The target was a CARD domain-containing protein from Mytilus.

Target sequence: MLHTHQIQLQKNYMMFVHGVDCKTDIADHLYQSDVLSTDEKEEICNSALTELESNRILYHILFWKGEDAYTHLLEALKHGEYQDVATEMEKTELSDQEIQLCQIGKYNKV

Starting minibinder sequence: SNSEVWVYLYQFPVGDSVVNIMIEARSDGSFYVLVRPKNLTLEAINEAIKEVEEMIEEVKNDPEKKVLYKGLKAALKILKEKKKELEASQ

Every structure and every effect on binding described here was predicted by computation, not measured.

The first candidate carried the binder mutation Val5→Tyr and was predicted to weaken binding. Val5, on the first strand, rested against target Tyr13 and Met14. Tyrosine kept both contacts, reached target Val110 and hydrogen-bonded to the backbone of target Lys11. These gains did not explain the setback, and the starting design remained the parent.

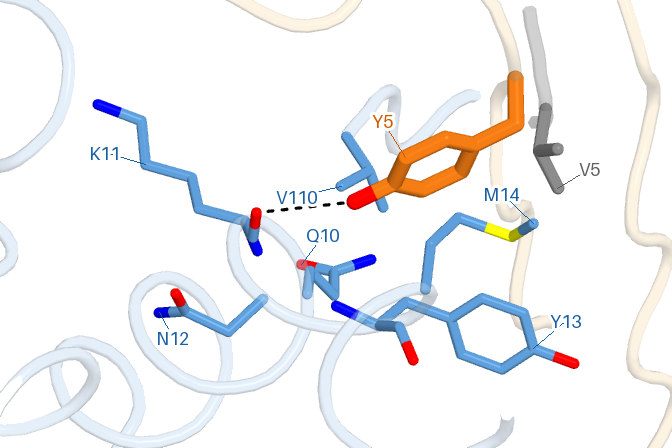
Val5→Tyr, with the old side chain in gray, the new one in orange, and target residues including Lys11, Tyr13, Met14 and Val110 in blue. Only one of the repeated predictions is pictured each time, with dashes for its possible hydrogen bonds; some don't hold up in repeat predictions, and the text doesn't count them.

With Pro13→Ile, farther along that strand, the modelled interface improved. Proline had made no lasting contact, whereas isoleucine lay against target Asn108 and formed backbone hydrogen bonds with target Tyr107 and Lys109. The pose shifted, and binder Glu47 gained a salt bridge to target Lys109. Proline lacks a backbone NH, so replacing it probably helped the strand pair with the target's own. This candidate became the parent.

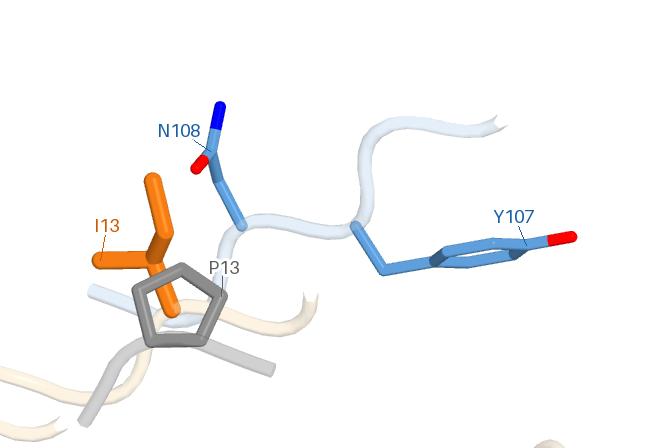
Pro13→Ile beside target Tyr107 and Asn108.

Leu9→Asn left predicted binding about the same. The first-strand leucine had touched target Gln10, Tyr59, Phe63 and Trp64 and paired with the backbone of target Gln103 and Gly105. Asparagine kept only the packing against Phe63 and Trp64, but it hydrogen-bonded to Tyr59, which binder Val7 now also touched. Gains and losses may have cancelled, and the mutation was not kept.

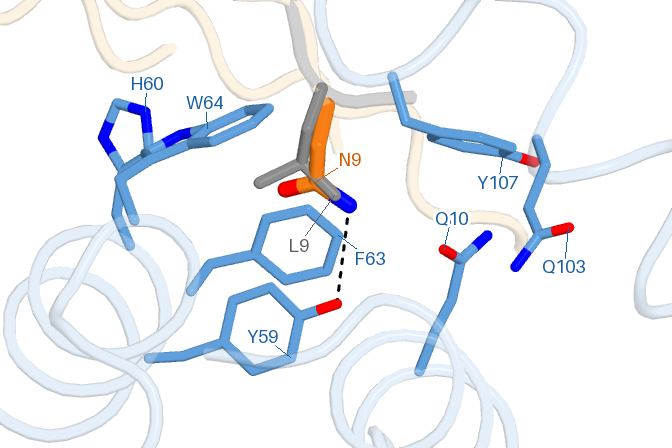
Leu9→Asn among target residues including Gln10, Tyr59, Phe63 and Trp64.

The modelled interface deteriorated sharply with Asn20→Leu. On the second strand, asparagine had sat against target His60 and Trp64, but the leucine candidate could not be placed reliably on the target. A small polar side chain may suit the space beside these rings better than a branched hydrocarbon. Asn20 stayed.

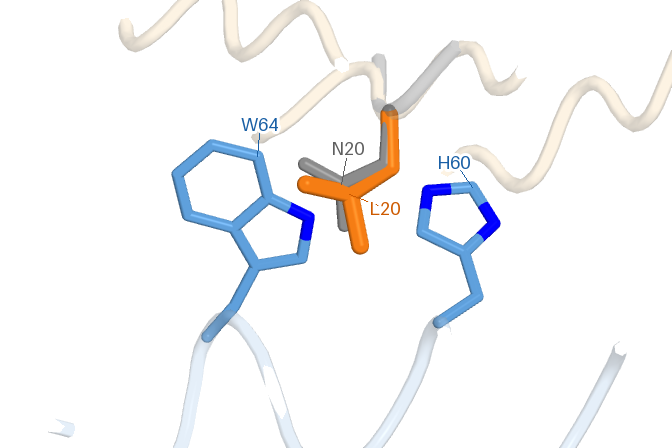
Asn20→Leu with target His60 and Trp64.

Glu24→Ala, also on the second strand, was predicted to weaken binding. Glutamate had formed a hydrogen bond with target Tyr13 and a salt bridge with target Arg56. Alanine still touched Tyr13 but could make neither bond, and binder Arg26 lost its hydrogen bond to target His18. The missing polar interactions were the likely cost, and the parent was retained.

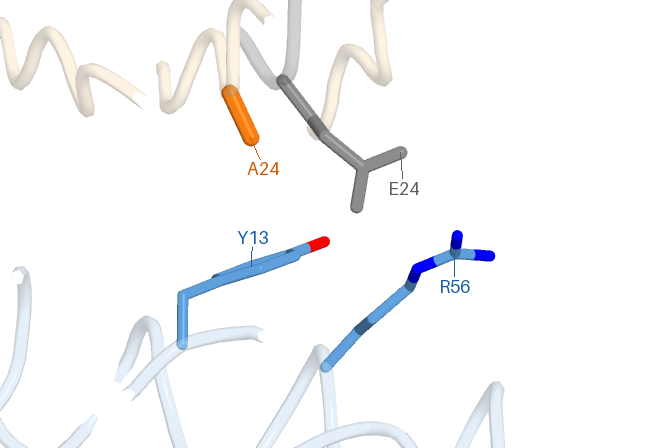
Glu24→Ala near target Tyr13 and Arg56.

On the third strand, Tyr32→Val was predicted to strengthen binding. Both side chains leaned on target Arg56, so the contacts did not account for the gain. One possibility is that valine, whose β-branched shape favors strands, steadied the sheet while keeping the contact with less bulk. The mutation joined Ile13 in the parent.

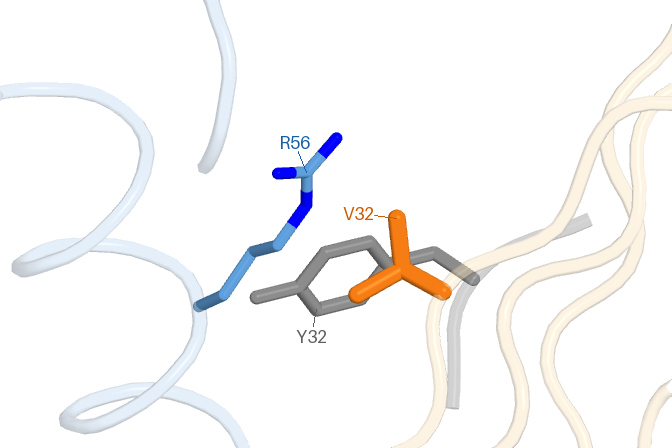
Tyr32→Val next to target Arg56.

Glu24→Ser greatly weakened predicted binding and was discarded. No dependable pose emerged to compare with the parent's. Serine is polar, but it is short and uncharged, so it presumably could not replace glutamate's bonds to target Tyr13 and Arg56 any more than alanine had.

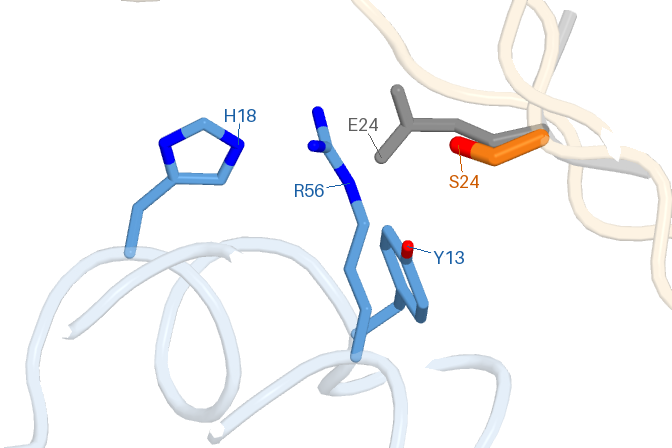
Glu24→Ser laid onto the parent's pose, with target Tyr13, His18 and Arg56.

When Val14→Pro was introduced into the first strand, the modelled interface deteriorated. Neither residue held a persistent contact with the target, suggesting an indirect effect. Proline may have distorted the backbone next to binder Ile13, where the two proteins' strands paired. The parent kept its valine.

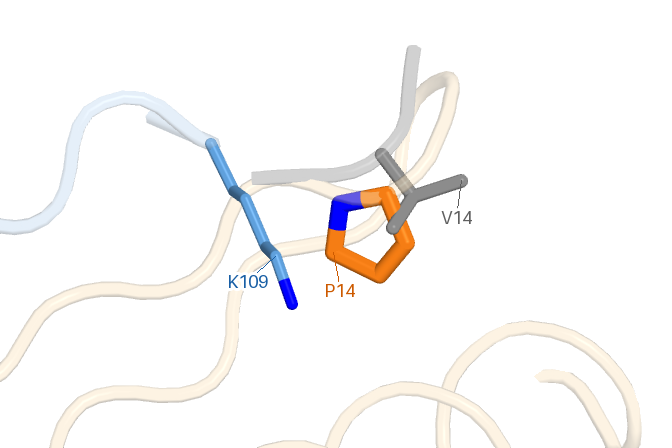
Val14→Pro with target Lys109.

The candidate bearing Arg36→Met was predicted to bind more weakly and was set aside. From the third strand, arginine had lain against target His60 and Ile61 and formed a salt bridge with target Glu43. Methionine preserved the packing but lost the bridge, which suggested that the charge mattered in its own right.

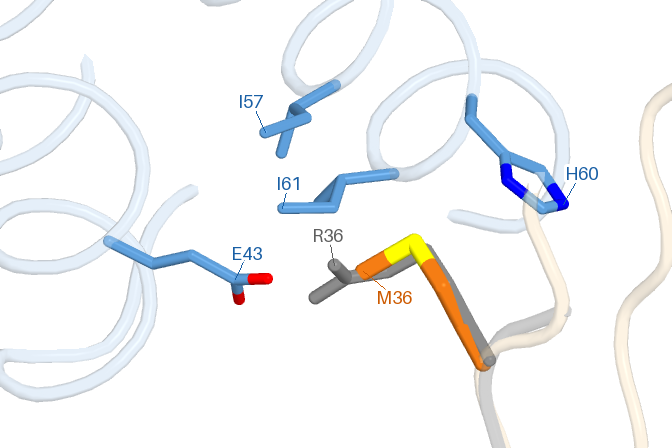
Arg36→Met among target Glu43, Ile57, His60 and Ile61.

Arg26→Ser improved the modelled interface. This second-strand arginine had hydrogen-bonded to target His18, but it also held a positive charge close to target Arg56. Serine had no regular partner on the target. Relief from repulsion plausibly outweighed the lost hydrogen bond, and Ser26 was carried forward with Ile13 and Val32.

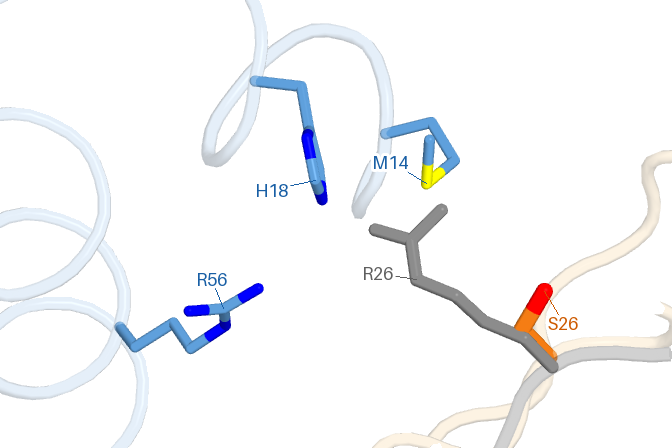
Arg26→Ser near target Met14, His18 and Arg56.

A large drop in predicted binding followed Arg36→Leu, and the parent stood. The candidate's position on the target was uncertain, so its contacts could not be read. Like methionine, leucine had no charge to offer target Glu43, and its shorter, branched side chain may also have fitted less well along target His60 and Ile61.

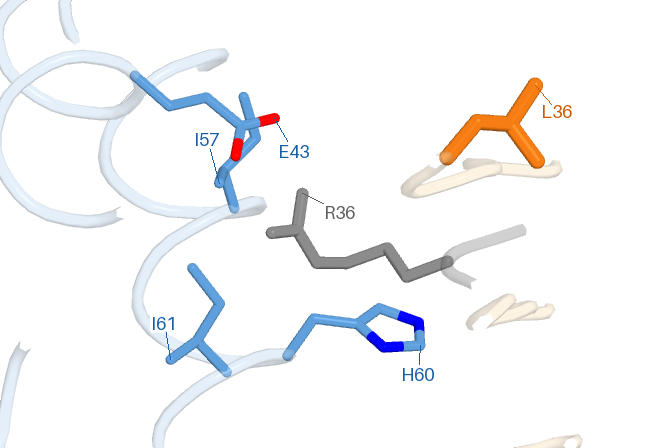
Arg36→Leu with target Glu43, Ile57, His60 and Ile61.

Ile21→Tyr was predicted to weaken binding and was not adopted. Both residues only grazed target His60, leaving no clear explanation at the interface. Side chains alternate faces along a strand, and binder Asn20 and Met22 faced the target, so the larger ring may have disturbed the binder's own packing on the other side.

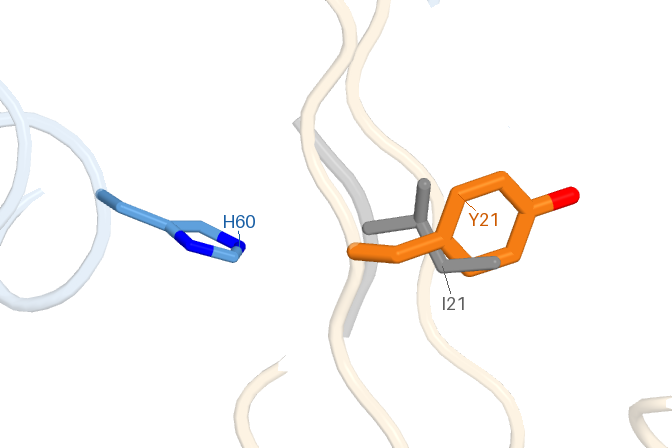
Ile21→Tyr and target His60.

Tried again on the updated parent, Leu9→Asn made no appreciable difference to predicted binding. Asparagine once more gained a hydrogen bond to target Tyr59 while giving up the contact with target Gln10 and the backbone pairing with target Gln103 and Gly105. Elsewhere, binder Glu24 gained a hydrogen bond to target His18. The exchange again appeared even, and leucine stayed.

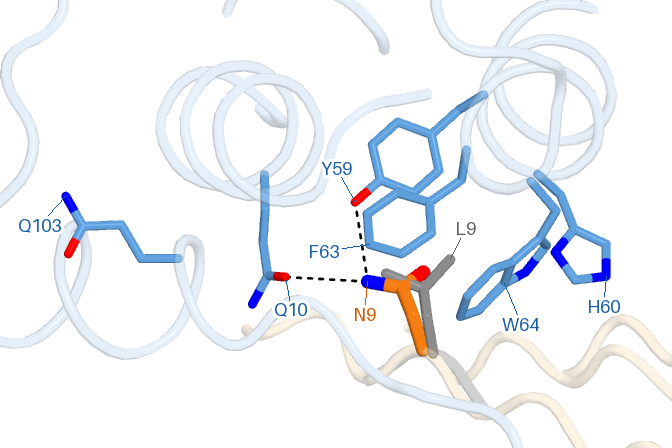
Leu9→Asn amid target residues including Gln10, Tyr59, Phe63 and Gln103.

With Gln11→Arg, the modelled interface deteriorated severely. The first-strand glutamine had rested on target Trp64 and made backbone hydrogen bonds with target Gly105 and Tyr107. Arginine still touched Trp64, but the pose moved, those bonds disappeared, and binder Asn20 lost its contact with the same tryptophan. A longer, positive side chain near target Lys106 may have upset the strand pairing. The mutation was dropped.

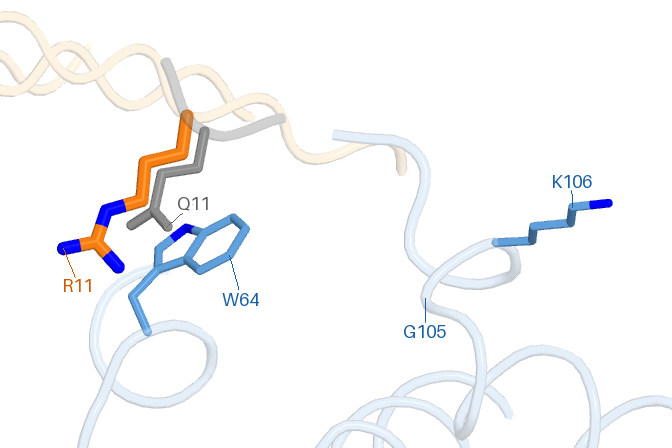
Gln11→Arg beside target Trp64, Gly105 and Lys106.

Glu24→Arg was predicted to weaken binding greatly, and no trustworthy pose was found. The mutation removed the carboxylate that had engaged target Tyr13 and Arg56, and in the parent's pose it would have put a like charge near Arg56. Together with the alanine and serine results, this pointed to a need for the acidic group, which the parent kept.

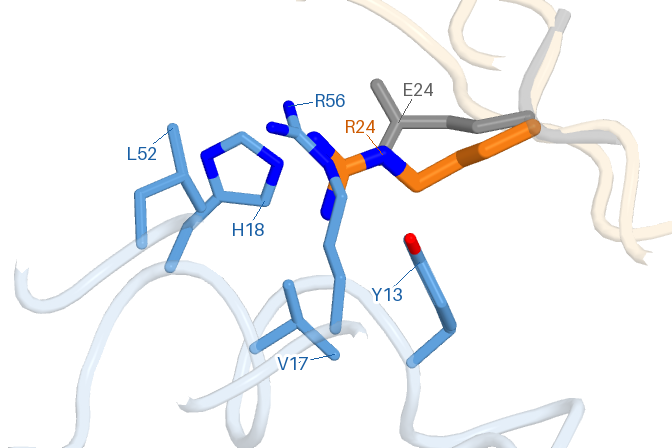
Glu24→Arg laid onto the parent's pose, with target residues including Tyr13, His18 and Arg56.

Ile13→Gln weakened predicted binding and was rejected. Isoleucine's contact with target Asn108 and its backbone bonds to target Tyr107 and Lys109 were all lost. Glutamine has a backbone NH, so merely avoiding proline seemed insufficient here. Isoleucine's hydrophobic, strand-favoring side chain probably helped hold the pairing in place.

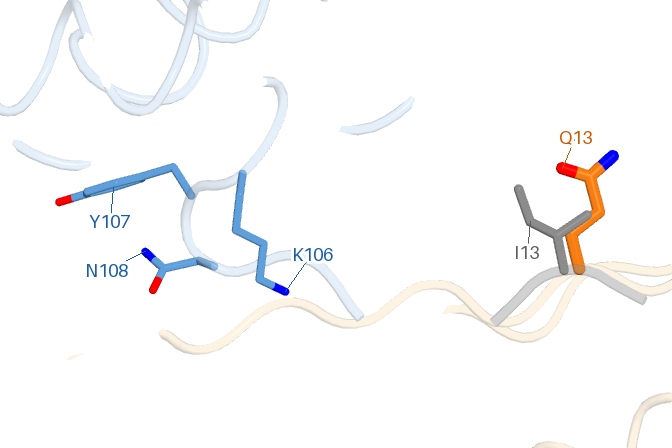
Ile13→Gln with target Lys106, Tyr107 and Asn108.

The best design overall carried Pro13→Ile/Arg26→Ser/Tyr32→Val. It was predicted to bind far better than the starting design, and its interface was modelled with confidence.

Final sequence: SNSEVWVYLYQFIVGDSVVNIMIEASSDGSFVVLVRPKNLTLEAINEAIKEVEEMIEEVKNDPEKKVLYKGLKAALKILKEKKKELEASQ

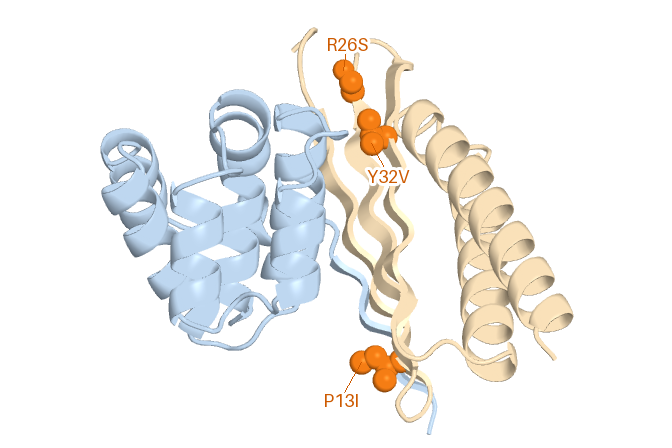
The final complex, with the target in pale blue, the binder in pale orange and the side chains that differ from the start as orange spheres.

The predictions favored a binder that paired its first strand with target residues 103 to 109, through the backbones of Leu9, Gln11 and Ile13, and laid its sheet across the target's helices. Isoleucine suited binder position 13 better than proline or glutamine, while position 9 accepted either leucine or asparagine. Binder Val5, Val7, Met22 and Leu34 supplied hydrophobic packing, although only Val5 was tested. Asn20 was preferred to leucine beside target His60 and Trp64, and compact Val32 to tyrosine beside target Arg56.

The predictions also favored complementary charges: glutamate at binder position 24 for target Arg56 and Tyr13, arginine at 36 for target Glu43, and a small neutral residue at 26. They argued against removing either of those salt bridges, placing positive charge near target Arg56, and giving the binder arginine at 11, proline at 13 or 14, or tyrosine at 5 or 21.